Client: The target is the C-terminal domain-containing protein of the bacterial peptidase M15A family: MTGATANLSPALMAVLTELEQRMGFELRIDSGYRDPTHNEDVGGVEGSEHTHDPADAADVFCQRSITRFRMLHHLLAMGVRRIGIGKTFVHVGVSTSHPQDVCWTYDKGK

The starting antibody Fv, numbered sequentially along each chain, is: VH: EVQLVESGGGLVQPGGSLRLSCAASGFDFTVYFLHWVRQAPGKGLEWVGLIRQATGSAIYDPKFQDRATISADNSKNTAYLQMNSLRAEDTAVYYCARNEDGYIAYWGQGTLVTVSS VL: DIQMTQSPSSLSASVGDRVTITCRASRDISIELNWYQQKPGKAPKVLIYYASTLAEGVPSRFSGSGSGTDYTLTISSLQPEDFATYYCLQDYSYPKTFGQGTKVEIK

Predicted complex (target, then binder):
């Protein structure tokens, strides 16, 4: 596991560690903990799981379609209840204070 | 191109030990897990275990766990399989293999280990 | 451990025949099944991953199907280069486990 791994919650780290074992490669974390100022600067929503301290979300690099399918398959099998789908990442969320059983996409300009 | 080259096979007496090497090239060595798979002459494929080169941790099939050690030297882009207390049934070709995005895709040509008096 | 039961263990077939090989897992493996071809003295080569996805460069006469515990490899019209041994592998959980293999022979 490489990248923005600092200050991730124990629950999130457990999920990401298990995901690595199932995927068979080291995950690249493109975004993890964001303080509120940093979160605003990158266009994040107020109260984002990323702004929890420690953070309850990570954006895992994922670009290829088949890798995305397998990653989603494993996240759902592990009981992850918050998943965001970007073109180049999957948001893995473990917050219990946000809506549960949700999967969303990130729209460009729409 | 992805290349995996096994070495260190040969003739070993029962009860002996052997260390096999898998030299890797053509990819970022610490990203993709490396597997060891063996095949006894005329028999099927058998998964031995894997190494996570970035952390040094390994996962084993339980039947090998007490006498096998899988490791890596990241400075040499090389993974190792150490086998101890060898028996005749450990006679096999030993393959090194690498994942491609969640499935084992790349294989070396293997190295033969013969356990015989 | 997940046991993989592959059948048949061997078969004899002619060029042009349709060949079907099956694997049964001892529990649900959620389409995490790969198929490999191995010729004598050679390393295995991936044919199909995730139950039905053809690996790059694999001829379209190969196809895979199945879900849950039951999976099938089909060769629609057997060619001379297809005489080999075929293995399934469950990639769902550790330890990873192979089927016993199916030897496809010319006759």
């Amino acid at each position: 596991m490489t990248g923005a791994t600092a200050n991730l919650s124990p629950a999130l780290m457990a999920v990401l560690t298990e995901l690595e074992q199932r995927m068979g490669f080291e995950l690249r974390i493109d975004s993890g903990y964001r303080d509120p100022t940093h979160n605003e600067d990158v266009g994040g929503v107020e109260g984002s799981e990323h702004t929890h301290d420690p953070a309850d979300a990570a954006d895992v690099f994922c670009q290829r379609s088949i890798t995305r399918f397998r990653m989603l398959h494993h996240l759902l099998a592990m009981g992850v209840r918050r998943i965001g789908i970007g073109k180049t990442f999957v948001h893995v969320g473990v917050s219990t204070s946000h809506p549960q059983d949700v999967c969303w996409t990130y729209d460009k300009g729409k | 191109e992805v290349q995996l080259v096994e070495s260190g096979g040969g003739l070993v007496q029962p009860g002996g030990s052997l260390r096999l090497s898998c030299a890797a090239s053509g990819f970022d060595f610490t990203v993709y897990f490396l597997h060891w798979v063996r095949q006894a002459p005329g028999k099927g494929l058998e998964w031995v275990g894997l190494i996570r080169q970035a952390t040094g941790s390994a996962i084993y099939d339980p039947k090998f766990q007490d006498r096998a050690t899988i490791s890596a030297d990241n400075s040499k882009n090389t993974a190792y399989l150490q086998m101890n207390s060898l028996r005749a049934e450990d006679t096999a070709v030993y393959y090194c293999a690498r994942n491609e995005d969640g499935y084992i895709a790349y294989w070396g040509q293997g190295t033969l280990v013969t356990v015989s008096s | 451990d997940i046991q993989m039961t592959q059948s048949p263990s061997s078969l004899s077939a002619s060029v042009g025949d349709r060949v079907t090989i099956t694997c049964r897992a001892s529990r649900d493996i959620s389409i995490e099944l790969n198929w490999y071809q191995q010729k004598p003295g050679k390393a295995p080569k991936v044919l199909i991953y995730y139950a039905s996805t053809l690996a790059e460069g694999v001829p379209s006469r190969f196809s895979g199907s199945g879900s849950g515990t039951d999976y099938t490899l089909t060769i629609s019209s057997l060619q001379p280069e297809d005489f080999a041994t075929y293995y399934c592998l469950q990639d769902y959980s550790y330890p990873k486990t192979f089927g016993q293999g199916t030897k496809v022979e010319i006759k």

Where do they meet?

Consultant: At target helices bearing Glu20 to Met23 and Ile66 to His74, plus the Gly24 to Glu26 loop and Arg64. The heavy chain covers that loop, while the light chain mostly faces the later helix. All the complexes are computer models, so every binding outcome is a prediction.

Client: What does heavy-chain F33Y do?

Consultant: Predicted affinity decreases. In CDR-H1, Phe33 rests against target Glu20, Gly24, Phe25 and Glu26, with a backbone hydrogen bond to Gly24. The mutant cannot be placed reliably, which suggests little room for the added hydroxyl.

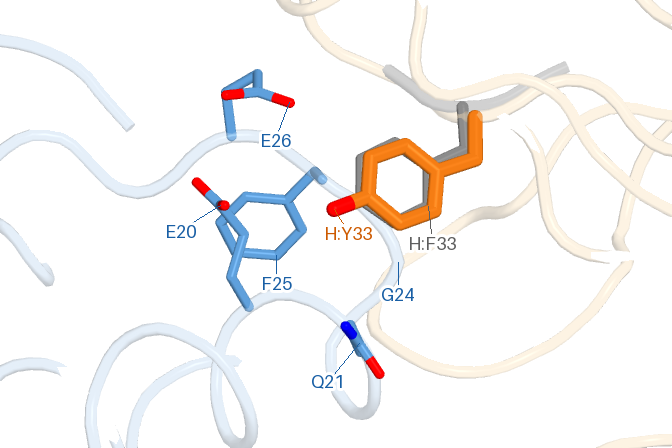
Heavy-chain F33Y beside target Glu20, Gln21 and Gly24 to Glu26, with the old side chain gray, the new one orange and target residues blue. Throughout, dashed lines are the polar contacts of just the one model drawn; the text counts only contacts that most of the models share.

Client: And light-chain S30E+Y92R?

Consultant: This mutant scores above the parent and replaces it. Ser30 in CDR-L1 only grazed target His73, and Glu30 holds no lasting contact. In CDR-L3, Arg92 replaces an unengaged tyrosine and sits near target Arg22, a like charge. Light-chain Tyr50 gains contact with target His74, but hydrogen bonds from light-chain Glu32 to His73 and His74, and from heavy-chain Gly102 to Arg70, disappear. These contacts hardly explain the gain, and neither mutation can be credited alone.

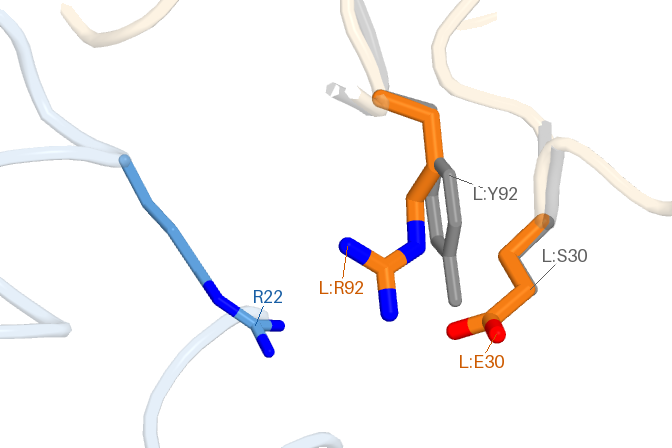
Light-chain S30E+Y92R near target Arg22, with the old binder laid onto the new pose.

Client: What about heavy-chain A54R?

Consultant: Predicted binding is essentially unchanged, so the parent stays. Ala54 in CDR-H2 touches target Glu26. Arginine keeps that contact and reaches Thr2, so there seems to be room for a long side chain but little reward.

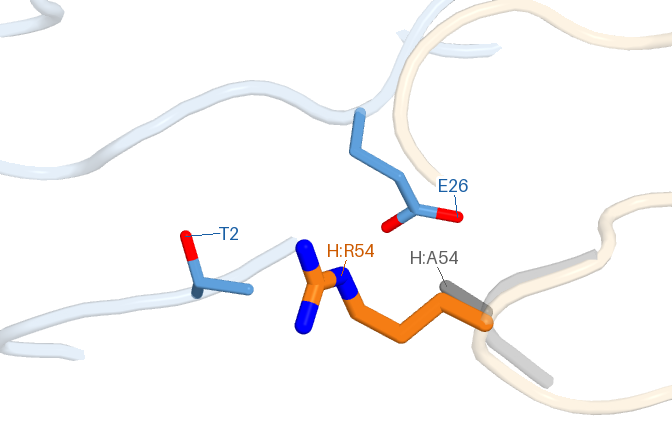
Heavy-chain A54R with target Thr2 and Glu26.

Client: And heavy-chain A54R+A105G?

Consultant: The modelled interaction gets weaker. Arg54 again meets target Thr2 and Glu26, and position 105 in CDR-H3 stays off the target. Despite some new contacts elsewhere, salt bridges vanish from heavy-chain Arg52 to target Glu20 and Glu26, and from heavy-chain Glu100 to Arg64. Since A54R alone is neutral, suspicion falls on the glycine, which may loosen the loop.

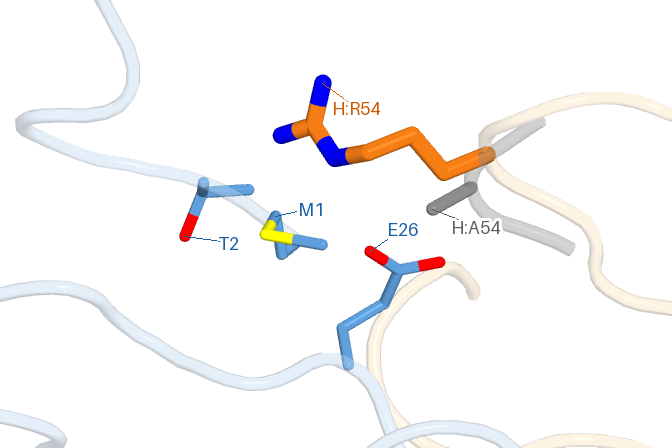
A54R in the heavy-chain A54R+A105G mutant, with target Met1, Thr2 and Glu26.

Client: How does heavy-chain Q53R+D101N fare?

Consultant: It ranks far lower, with no dependable pose. Gln53 in CDR-H2 had no stable contact, but Asp101 in CDR-H3 formed a salt bridge with target Arg64 and a hydrogen bond with Thr67. Removing its charge is a plausible cause, though Arg53 may contribute.

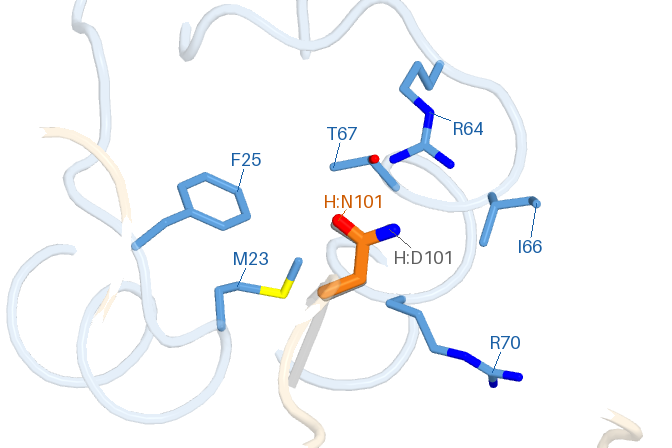
Heavy-chain D101N laid onto the parent's pose, near target Arg64, Thr67 and Arg70.

Client: What happens with light-chain Y94N?

Consultant: Predicted affinity increases, and this becomes the parent. Tyr94 in CDR-L3 hydrogen-bonded to target Gln21, whereas asparagine merely brushes it. Losing a bond does not explain a gain; perhaps the smaller side chain lets neighbouring residues settle better.

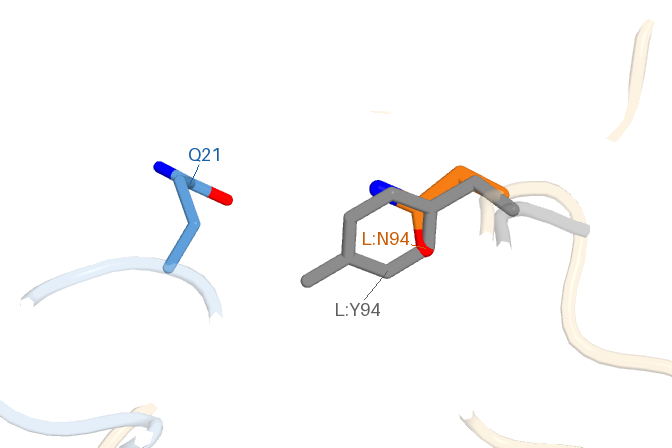
Light-chain Y94N beside target Gln21.

Client: And heavy-chain N99I?

Consultant: Predicted binding is sharply reduced. Asn99 in CDR-H3 lies against target Gly24, which isoleucine scarcely reaches. Heavy-chain Gly102 trades its backbone hydrogen bond with target Met23 for one with Arg70, and heavy-chain Asp101 loses its packing against Thr67. The branched, nonpolar side chain may shift the loop.

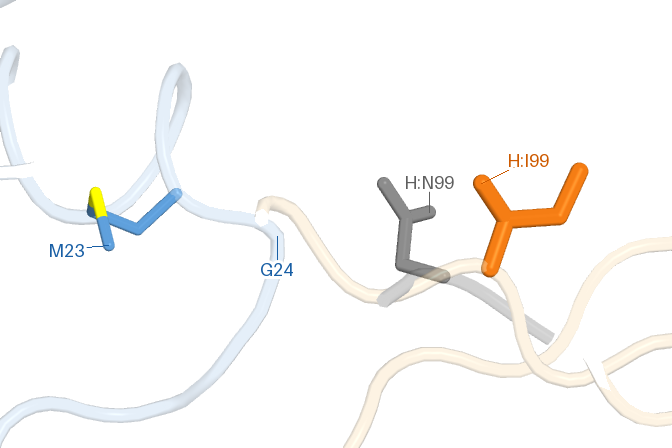
Heavy-chain N99I with target Met23 and Gly24.

Client: What does heavy-chain F33V give?

Consultant: It scores far below the parent, and the model finds no convincing placement. Phe33 now spans target Glu20, Gln21 and Gly24 to Glu26. Valine is hydrophobic too, but probably too short to cover that surface.

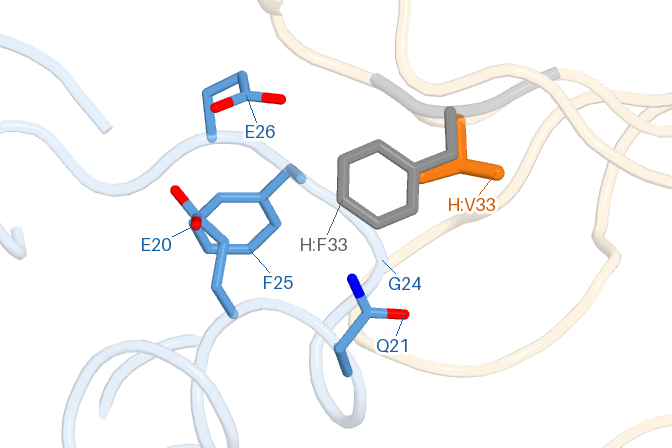
Heavy-chain F33V laid onto the parent's pose, with target Glu20, Gln21 and Gly24 to Glu26.

Client: How about heavy-chain A54R with light-chain E32P?

Consultant: The mutant ranks about level, and the parent is kept. Arg54 adds a salt bridge to target Glu26 and a hydrogen bond to the Met1 backbone. In CDR-L1, proline skims target His74 much as Glu32 did. Light-chain Glu30 and Arg92 also pair with target Arg22 and Glu18, respectively. Such charge pairs may be too exposed to water to add much.

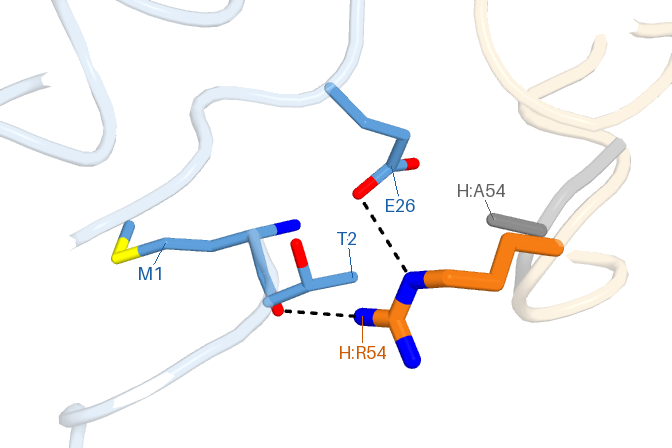
Heavy-chain A54R in this double mutant, with target Met1, Thr2 and Glu26.

Client: And heavy-chain R52H+D101K?

Consultant: The modelled interaction gets much weaker, and the pose becomes uncertain. Arg52 in CDR-H2 bridged target Glu20 and Glu26, which a shorter, mostly neutral histidine is unlikely to manage. Lys101 would put positive charge by target Arg64, formerly the partner of Asp101. Either change could be responsible.

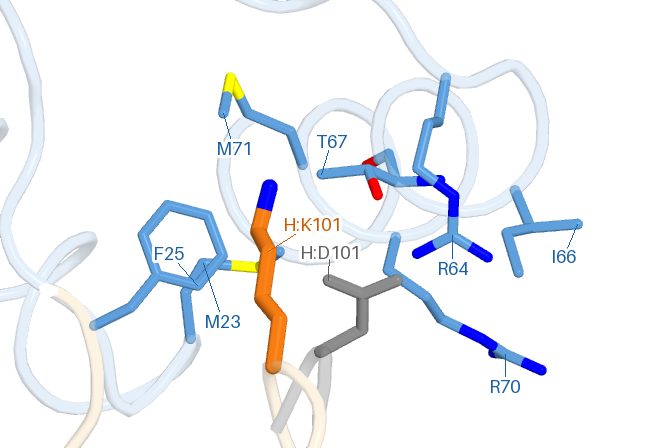
Heavy-chain D101K laid onto the parent's pose, near target Arg64, Thr67 and Arg70.

Client: What does heavy-chain F33Y do on the current parent?

Consultant: Predicted affinity decreases steeply. Tyr33 keeps the backbone bond to target Gly24 and contact with Phe25, but loses Glu20, Gln21 and Glu26. The hydroxyl may push the ring out of position.

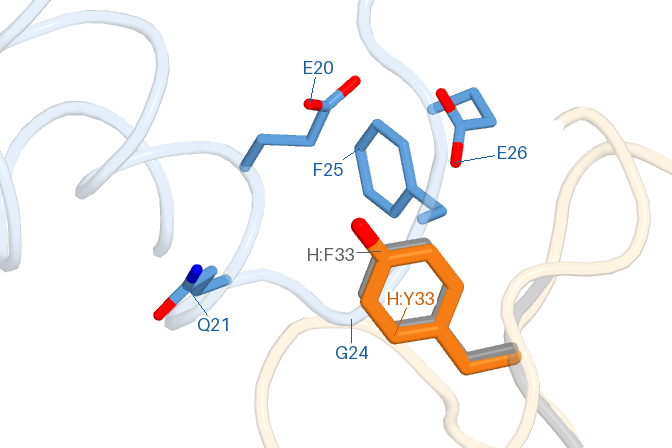
Heavy-chain F33Y with target Glu20, Gln21 and Gly24 to Glu26.

Client: And heavy-chain A54R+A105G on this parent?

Consultant: It ranks lower. Arg54 hydrogen-bonds to the backbone of target Met1, but heavy-chain Phe33 loses Gln21, and the salt bridge from heavy-chain Glu100 to target Arg64 breaks again. That fits an indirect role for Ala105 in supporting CDR-H3.

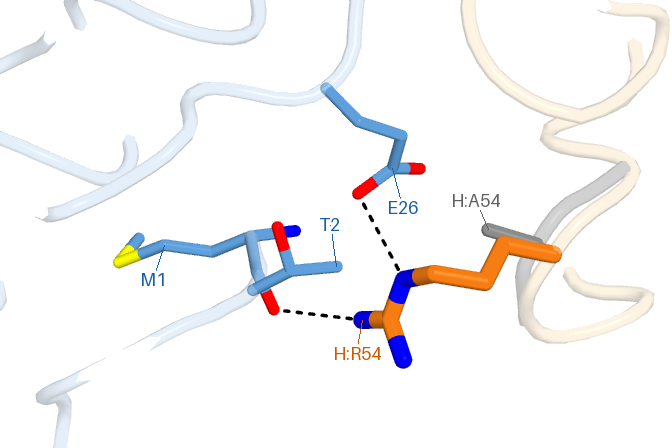
A54R in heavy-chain A54R+A105G, beside target Met1, Thr2 and Glu26.

Client: What about heavy-chain G102F?

Consultant: Predicted binding is greatly reduced, with no trustworthy pose. Gly102 in CDR-H3 comes close enough for a backbone hydrogen bond with target Met23. A bulky ring probably prevents that approach.

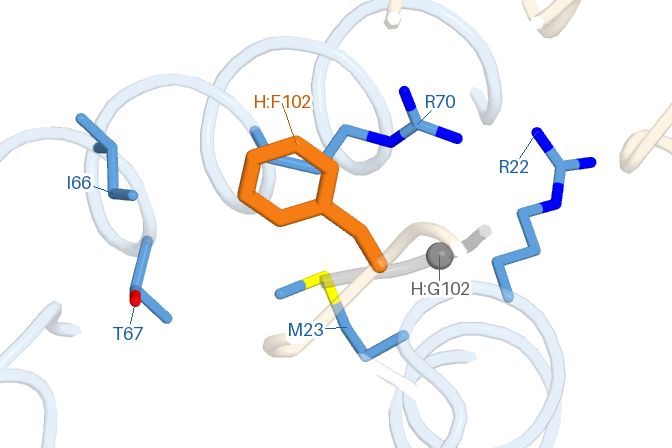
Heavy-chain G102F among target Arg22, Met23, Ile66, Thr67 and Arg70.

Client: And heavy-chain F33N with light-chain Y50N?

Consultant: This scores well below the parent and yields no reliable complex. Besides the Phe33 ring, it removes Tyr50 of CDR-L2, which lay against target Arg70 and hydrogen-bonded to His74. Small polar side chains presumably cannot replace those broad surfaces, though the two effects cannot be separated.

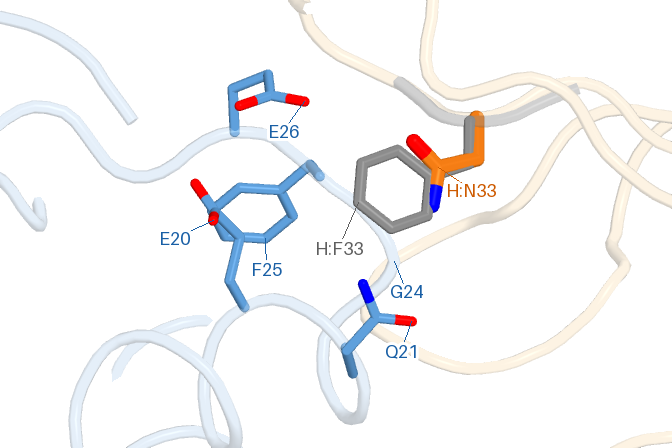
Heavy-chain F33N laid onto the parent's pose, with target Glu20, Gln21 and Gly24 to Glu26.

Client: How does heavy-chain T30Y with light-chain N94S do?

Consultant: Predicted affinity decreases markedly. In CDR-H1, tyrosine only grazes target Glu26, as threonine did, while Ser94 loses the faint contact with target Gln21. Such small differences do not account for the drop.

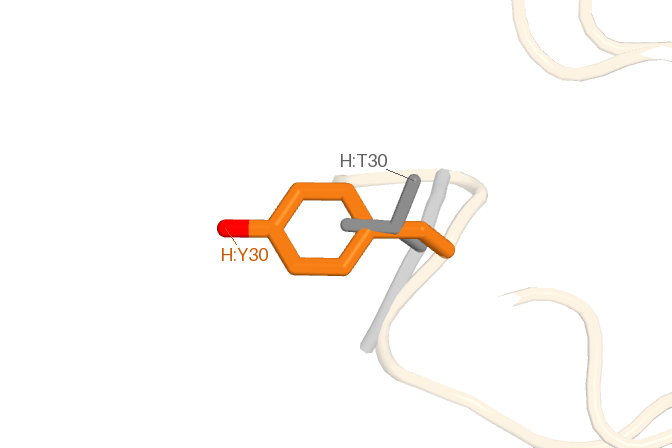
Heavy-chain T30Y, with no target residue near enough to be drawn.

Client: What does light-chain T53Y do?

Consultant: The modelled interaction weakens. Thr53 in CDR-L2 hydrogen-bonds to target Arg70, while tyrosine just brushes Phe69. Other binder residues pick up contacts with Arg70, but apparently do not make up for the short, well-placed hydroxyl.

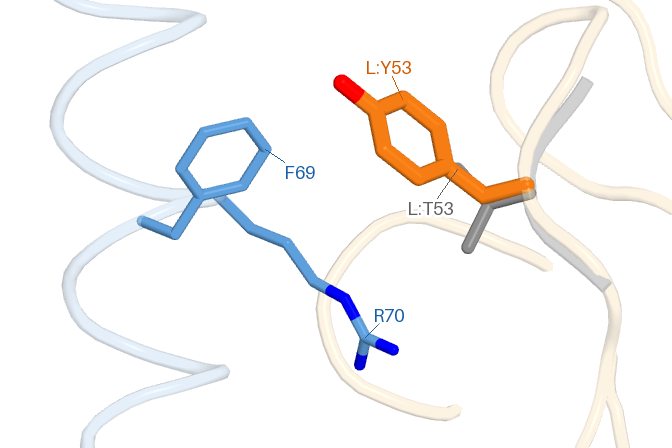
Light-chain T53Y with target Phe69 and Arg70.

Client: Which design comes out best?

Consultant: The one carrying light-chain S30E+Y92R+Y94N. It ranks far higher than the start, with a moderately confident modelled interface. Its sequence is: VH: EVQLVESGGGLVQPGGSLRLSCAASGFDFTVYFLHWVRQAPGKGLEWVGLIRQATGSAIYDPKFQDRATISADNSKNTAYLQMNSLRAEDTAVYYCARNEDGYIAYWGQGTLVTVSS VL: DIQMTQSPSSLSASVGDRVTITCRASRDIEIELNWYQQKPGKAPKVLIYYASTLAEGVPSRFSGSGSGTDYTLTISSLQPEDFATYYCLQDRSNPKTFGQGTKVEIK

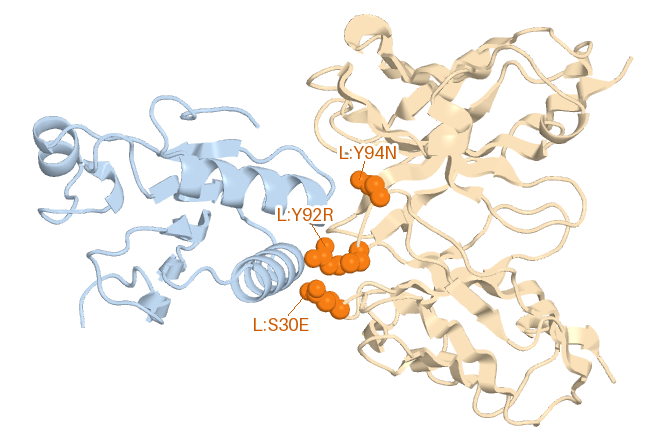
The final complex, with the target pale blue, the binder pale orange and side chains that differ from the start as orange spheres.

Client: So what does this target want from a binder?

Consultant: The predictions favor keeping the heavy-chain core: Phe33 over the target's Gly24 to Glu26 loop, Asn99 against Gly24, and tiny Gly102 beside Met23. They also favor complementary charges, with heavy-chain Arg52 facing target Glu20 and Glu26, and heavy-chain Glu100 and Asp101 facing Arg64, although those were only changed in pairs or disturbed indirectly.

On the light chain, they favor Thr53, and probably aromatic Tyr50, at target Arg70, along with Asn94 near Gln21 and Glu30 together with Arg92. Arginine at heavy-chain position 54 is tolerated without benefit. They argue against tyrosine or a small residue at heavy-chain 33, isoleucine at 99, bulk at 102 and probably glycine at 105.